# Swapping side chains on a minibinder against the toxin RelE

The surface this binder covers on RelE, an addiction module toxin from Hyphomicrobiales, runs from the end of a helix, across an alanine-rich loop, to strands bearing arginines. It offers small nonpolar side chains and exposed backbone in one region and positive charge in another.

Target sequence: MRVVRLKPYLRAMARMGLDDAAMRAIELDLAAAPEAHPVMKGLRGVRKARFALPGRGKSGGGRVIYFVAVRSAIYMMTAYPKNEADDLSPKQRKAVLAAIENLKKSES

Starting binder, 81 residues: DKLKKVKKKEAAVMSAMEKVKAKMRIVIEKLERFPEREEPSPEEKRLKRILEKYRRAYAKLAKLWNKYMDEIEELEKKENQ

Backbone model:
């Protein structure tokens, strides 16, 4: 299972203070069962998974937004802390939809 | 109290999820050793069915885990207010 980190994901994780080791731990958990987390409505198969932030406990965590491609690649698209709404903002949704369209073109 | 009880339930579900993941990794490793063929062998078909059962079990546990995590987060918001 291959993991690809998109730039919005890297920027979001940096803003939350999460380094490469933290990102690797989250990504390994996803790779074990990449289709185990809920598909988000209206985002063309994009999924959302909860993760814990270091030193803040499990309830102080965030969400990673990702896509499982047909060729067994996981695309880490973005992330946000728990204190945001259960859904992405309209701006974030637009960005994710644009990204998934490009990914599906590249994977076809 | 409520928070401690829910955290205990969350920890038990997390432990069960880790056990299921470990079993899935073993099955995946076995499946990776089979040569690519037009028709999968009976053993490959059996292992694929087992893997799918584990994926379904993990999905059920993940739903339950997310429920407990939502409860923990709500209770901790109240304590921070």

Every structure and outcome here is computed by a model, and none has been checked by measurement.

The binder meets the target with two helices. On helix 1, Lys21 pairs with target Asp29, and Met24 rests on target Ala33. On helix 2, Tyr58 covers the loop, while Trp65, Asn66, Met69, Asp70 and Glu73 surround target Arg50. Each variant is made from the current lead, initially the starting binder, and compared with it. Residues belong to the binder unless marked as the target's.

1. E73Q, on helix 2, is predicted to be harmless but no help. Glu73 forms salt bridges with target Arg50 and Arg63, whereas the uncharged glutamine hydrogen-bonds to target Arg50 and Asp86. Asn66 also loses its bond to target Arg50. The new bonds may offset these losses, and the starting binder remains the current lead.

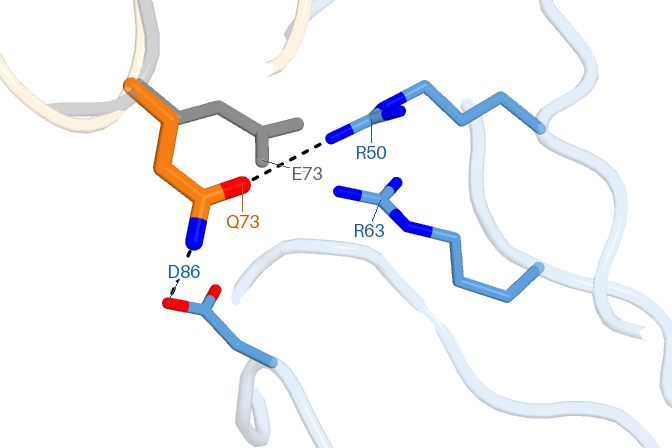
E73Q near target Arg50, Arg63 and Asp86 (blue), with the old side chain gray, the new one orange and the old binder laid onto the new pose. Here and below, any dashes link polar atoms that lie close in one sampled model; the text follows the consensus of the predictions, so the two can differ.

2. M24L, on helix 1, is predicted to be very helpful. Methionine lies against target Ala33, while leucine only grazes target Ala32 and Ala33. The gains appear nearby: Ile28 settles on target Ala32, and Arg25 leans on target Leu28 and hydrogen-bonds to its backbone. The shorter, branched side chain may let the helix seat better. This variant becomes the current lead.

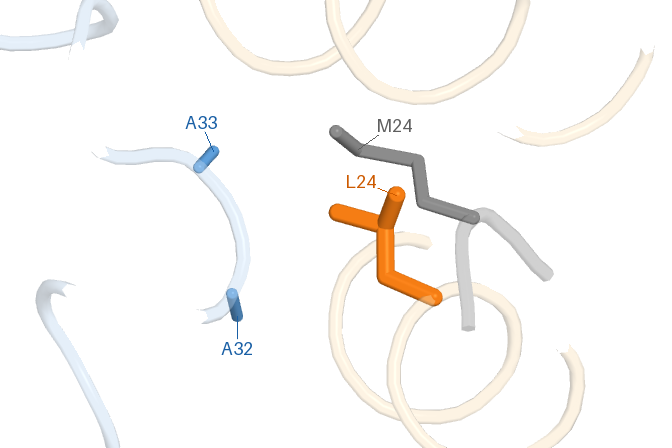
M24L beside target Ala32 and Ala33.

3. R25V+E76T is less likely to bind, by the model. Valine has neither the reach nor the charge of Arg25, and gives up its contacts with target Leu28 and its salt bridge to target Asp29. On helix 2, Thr76 drops a hydrogen bond to target Ser59, and contacts with target Lys58 also fade. Either swap could be responsible, and neither is kept.

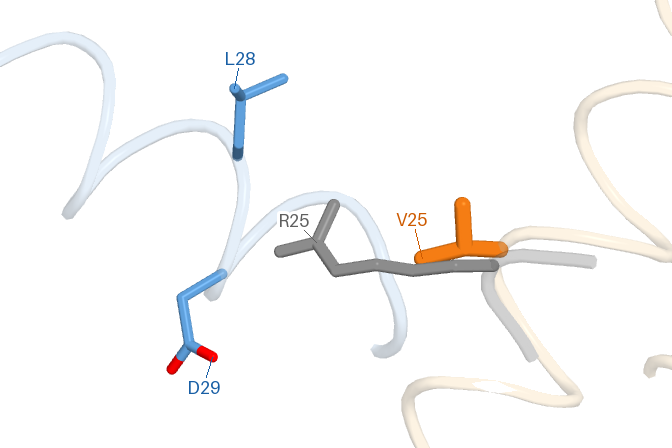
R25V with target Leu28 and Asp29.

4. E10Y+A59K is predicted to be very harmful. Tyrosine at position 10, on helix 1, removes a salt bridge to target Lys58 and finds no lasting partner. Lys59, on helix 2, touches target Ala36 as alanine does. Met69 also leaves target Lys58 and Ser59, so a loosened edge of the interface may explain the result.

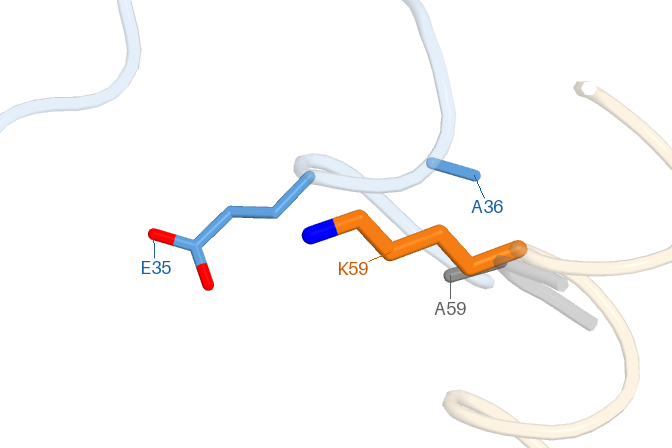
A59K next to target Glu35 and Ala36.

5. With R55Q+W65F, both on helix 2, the model finds binding far less likely. In the current lead, Arg55 hydrogen-bonds to the backbone of target Ala31 and Ala32, and Trp65 lies against target Arg50. Both replacements are smaller and could weaken these holds, but the variant cannot be placed reliably, so its contacts are unknown.

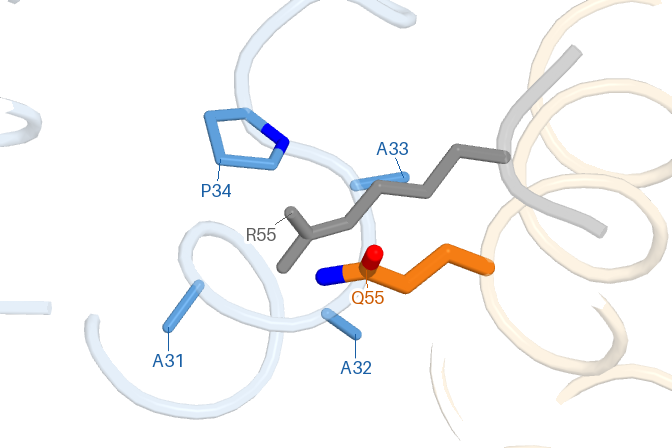
R55Q alongside target Ala31 through Pro34.

6. R25F+R55Q is predicted to be harmful. Phe25 makes nonpolar contact with target Leu28 and Ala32 but cannot form arginine's salt bridge to target Asp29. Gln55 keeps the backbone bond to target Ala32 and loses the one to target Ala31. Added packing apparently fails to repay the lost polar contacts.

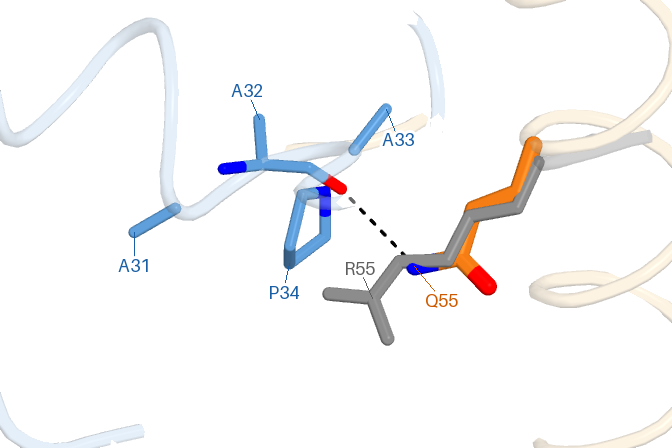
R55Q and target Ala31, Ala32, Ala33 and Pro34.

7. R25F+R55V is much less likely to bind, by the model, and yields no dependable pose. It differs from the previous variant only at position 55, where the valine side chain cannot donate a hydrogen bond. This suggests that a side chain long enough to reach the target backbone matters here.

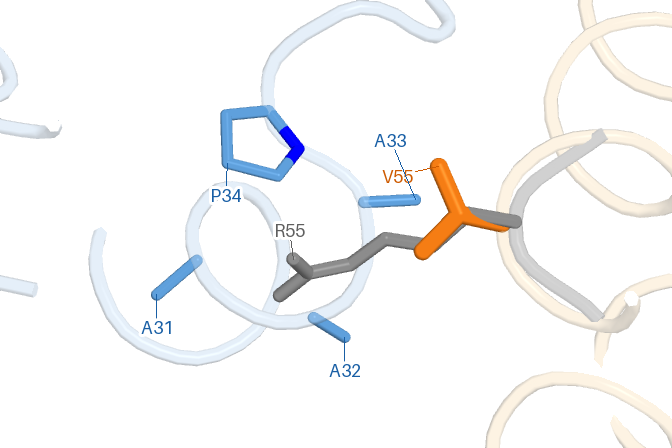
R55V near target Ala31 through Pro34, with the variant laid onto the earlier design's pose.

8. A59K+A62V, on helix 2, is predicted to be helpful. Both positions still touch target Ala36, and the larger Val62 also reaches target His37, although Arg25 loses its backbone bond to target Leu28. Valine plausibly fills spare room against the loop, but neither swap is tested alone. Both join M24L in the current lead.

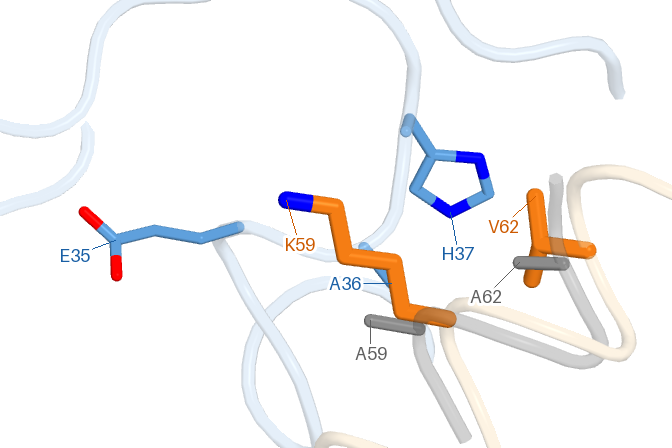
A59K+A62V against target Glu35, Ala36 and His37.

9. K59N+E76R comes out as very harmful in the prediction. Asn59 still touches target Ala36, and Arg76 has no stable partner where Glu76 only brushes target Lys82. These contacts do not explain so large a drop. Asparagine's poor fit to helices, or added positive charge near a basic patch, may contribute.

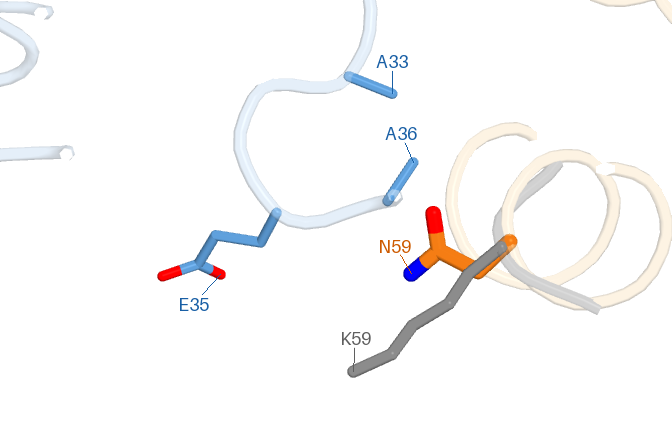
K59N with target Ala33, Glu35 and Ala36.

10. I28F+E73D makes binding far less likely, by the model. Ile28 sits on target Ala32, but the bulky phenylalanine merely skims target Ala31, and Leu24 loses target Ala32 too. The shorter Asp73 keeps the salt bridge to target Arg50, misses target Arg63 and lies near the like charge of target Asp86. Either end of the interface could account for the loss.

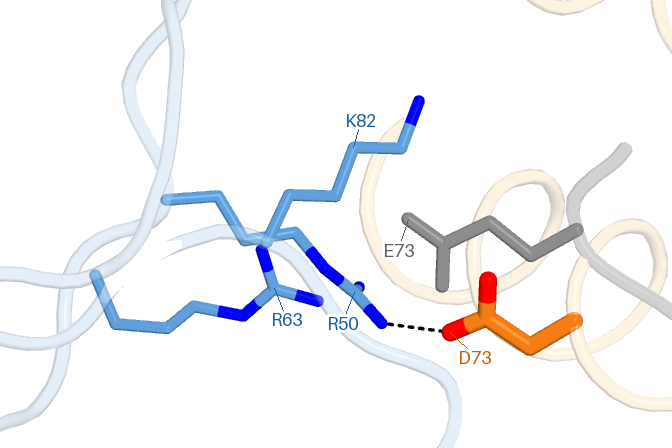
E73D among target Arg50, Arg63 and Lys82.

11. K59H+E76D is predicted to be harmful. His59 keeps target Ala36, adds target Ala33 and bonds to the backbone of target Glu35, while Asp76 holds nothing steadily. The binder shifts: helix 2 gains contacts, but Leu24 and Ile28 leave target Ala32 and Arg25 parts from target Asp29. The losses on helix 1 seem to outweigh the gains.

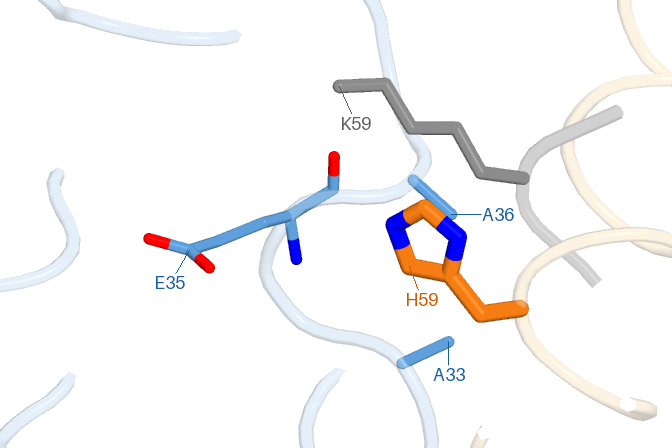
K59H beside target Ala33, Glu35 and Ala36.

12. For K21Y+N66Y, the predicted harm is large. Lys21's salt bridge to target Asp29 and Asn66's hydrogen bond to target Arg50 both disappear. The binder adopts a different pose, with Tyr21 on target Ser89 and Pro90 and Tyr66 on target Lys41. One or both of the original polar contacts probably help set its orientation.

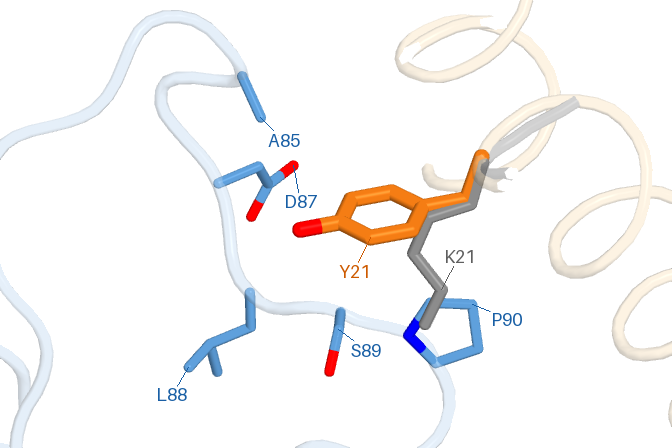
K21Y near target Leu88, Ser89 and Pro90, with the old binder laid onto the new pose.

13. R55W+K59F is far less likely to bind, by the model. Trp55 retains only the backbone bond to target Ala32, and Phe59 spreads over target Glu35 and Ala36. As in variant 11, helix 2 gains contacts while helix 1 loses holds on target Asp29 and Ala32. Large rings against this loop may lever helix 1 away.

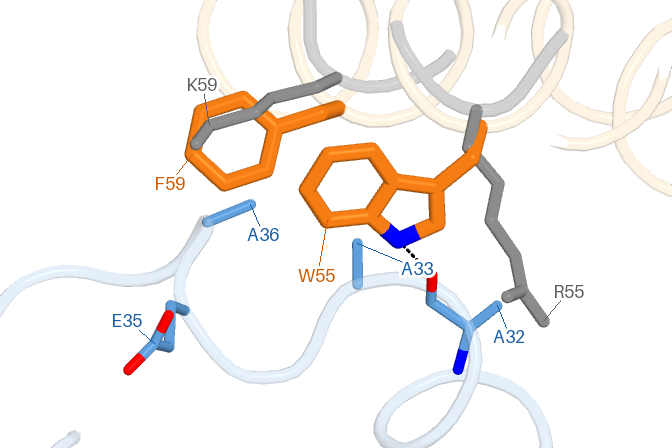
R55W+K59F by target Ala32, Ala33, Glu35 and Ala36, with the old binder laid onto the new pose.

14. E76D alone is predicted to be harmless, and the current lead stays. Shortening the acid removes only a glancing contact with target Lys82. By inference, the harm in variant 11 comes from K59H, alone or in combination.

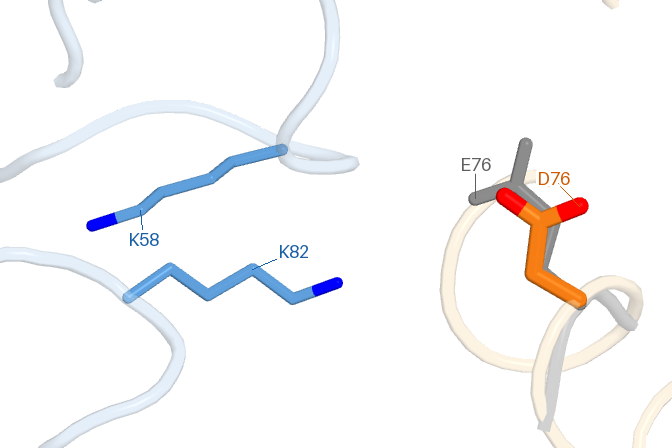
E76D with target Lys58 and Lys82.

15. The model rates K59V+V62H as very harmful. Lys59 and Val62 both lie on target Ala36 in the current lead, but the variant has no trustworthy pose to compare. Histidine may be too large for the space by target His37, and valine favors helices less than lysine does.

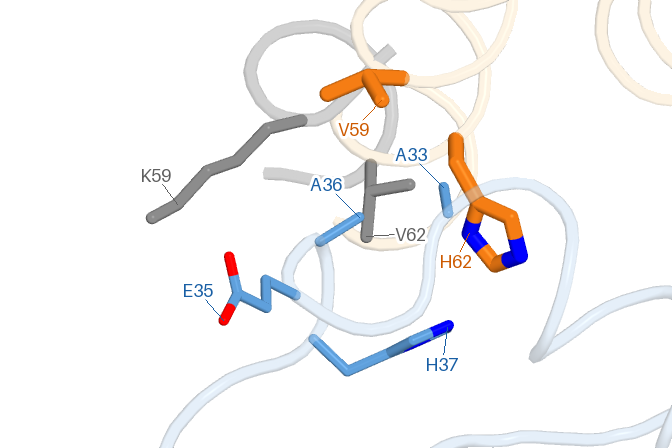
K59V+V62H near target Ala33, Glu35, Ala36 and His37.

16. K59P+E76S leaves binding much less likely, by the model. Pro59 touches target Ala33 instead of Ala36, and Ser76 finds no steady partner. The pose shifts, separating Leu24 and Ile28 from target Ala32 and Arg25 from target Asp29. Proline lacks the backbone hydrogen a helix needs, so it may distort helix 2.

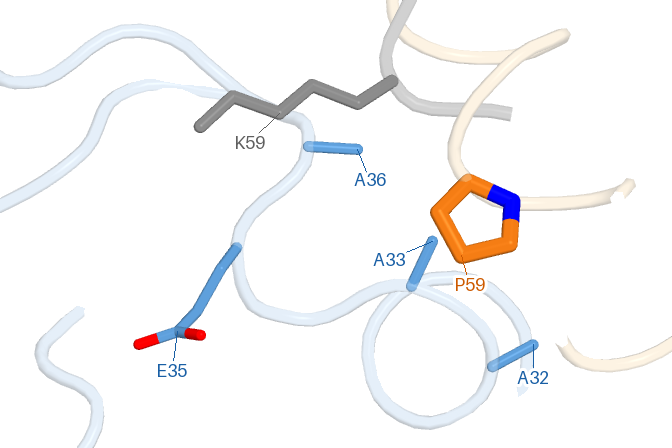
K59P alongside target Ala32, Ala33, Glu35 and Ala36.

17. R25M+R55L is predicted to be harmful. Met25 still touches target Leu28, and Leu55 rests on target Ala32, but the arginines' salt bridge and backbone bonds are gone. Leu24 and Ile28 also lose target Ala32. Nonpolar chains seem to replace the arginines' packing but not the work of their charged tips.

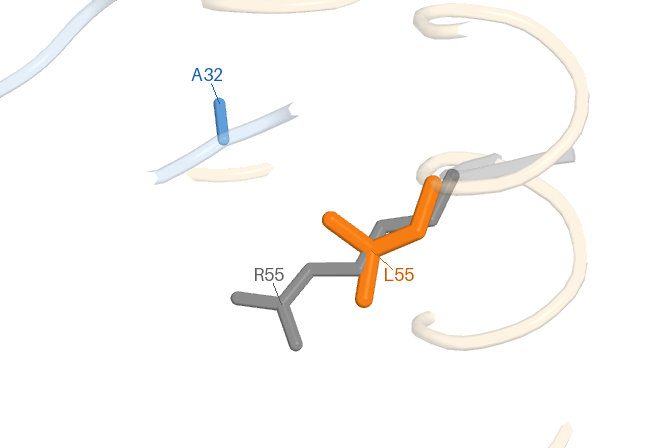
R55L at target Ala32, with the old binder laid onto the new pose.

The best design is variant 8, carrying M24L+A59K+A62V. By the model, it is far more likely to bind than the starting binder, and its interface is predicted with confidence.

Final sequence: DKLKKVKKKEAAVMSAMEKVKAKLRIVIEKLERFPEREEPSPEEKRLKRILEKYRRAYKKLVKLWNKYMDEIEELEKKENQ

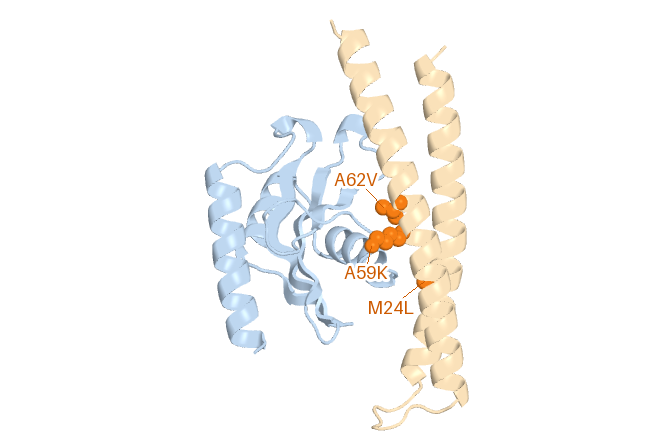
The final complex, with the target pale blue, the binder pale orange and the side chains changed by M24L+A59K+A62V as orange spheres.

Over the target's alanine-rich stretch, the predictions favor moderately sized aliphatic side chains: Leu24 and Ile28 on target Ala32, and Val62 on target Ala36 and His37, with Tyr58 and Lys59 alongside. Leu24 is the only gain traced to a single swap. Around this patch they favor long, positive side chains, with Lys21 and Arg25 pairing with target Asp29 and Arg55 bonding to the target backbone. At the basic end, the best design surrounds target Arg50 with Trp65, Asn66, Met69, Asp70 and Glu73, the last also reaching target Arg63, and pairs Lys77 with target Asp86. Glutamine at 73 and aspartate at 76 are tolerated.

The predictions disfavor replacing Arg25 or Arg55, putting rings at 21, 28, 59, 62 or 66, and placing proline within helix 2, though these warnings all come from paired swaps. They also disfavor extra loop contacts that come at the cost of helix 1's hold on target Asp29 and Ala32.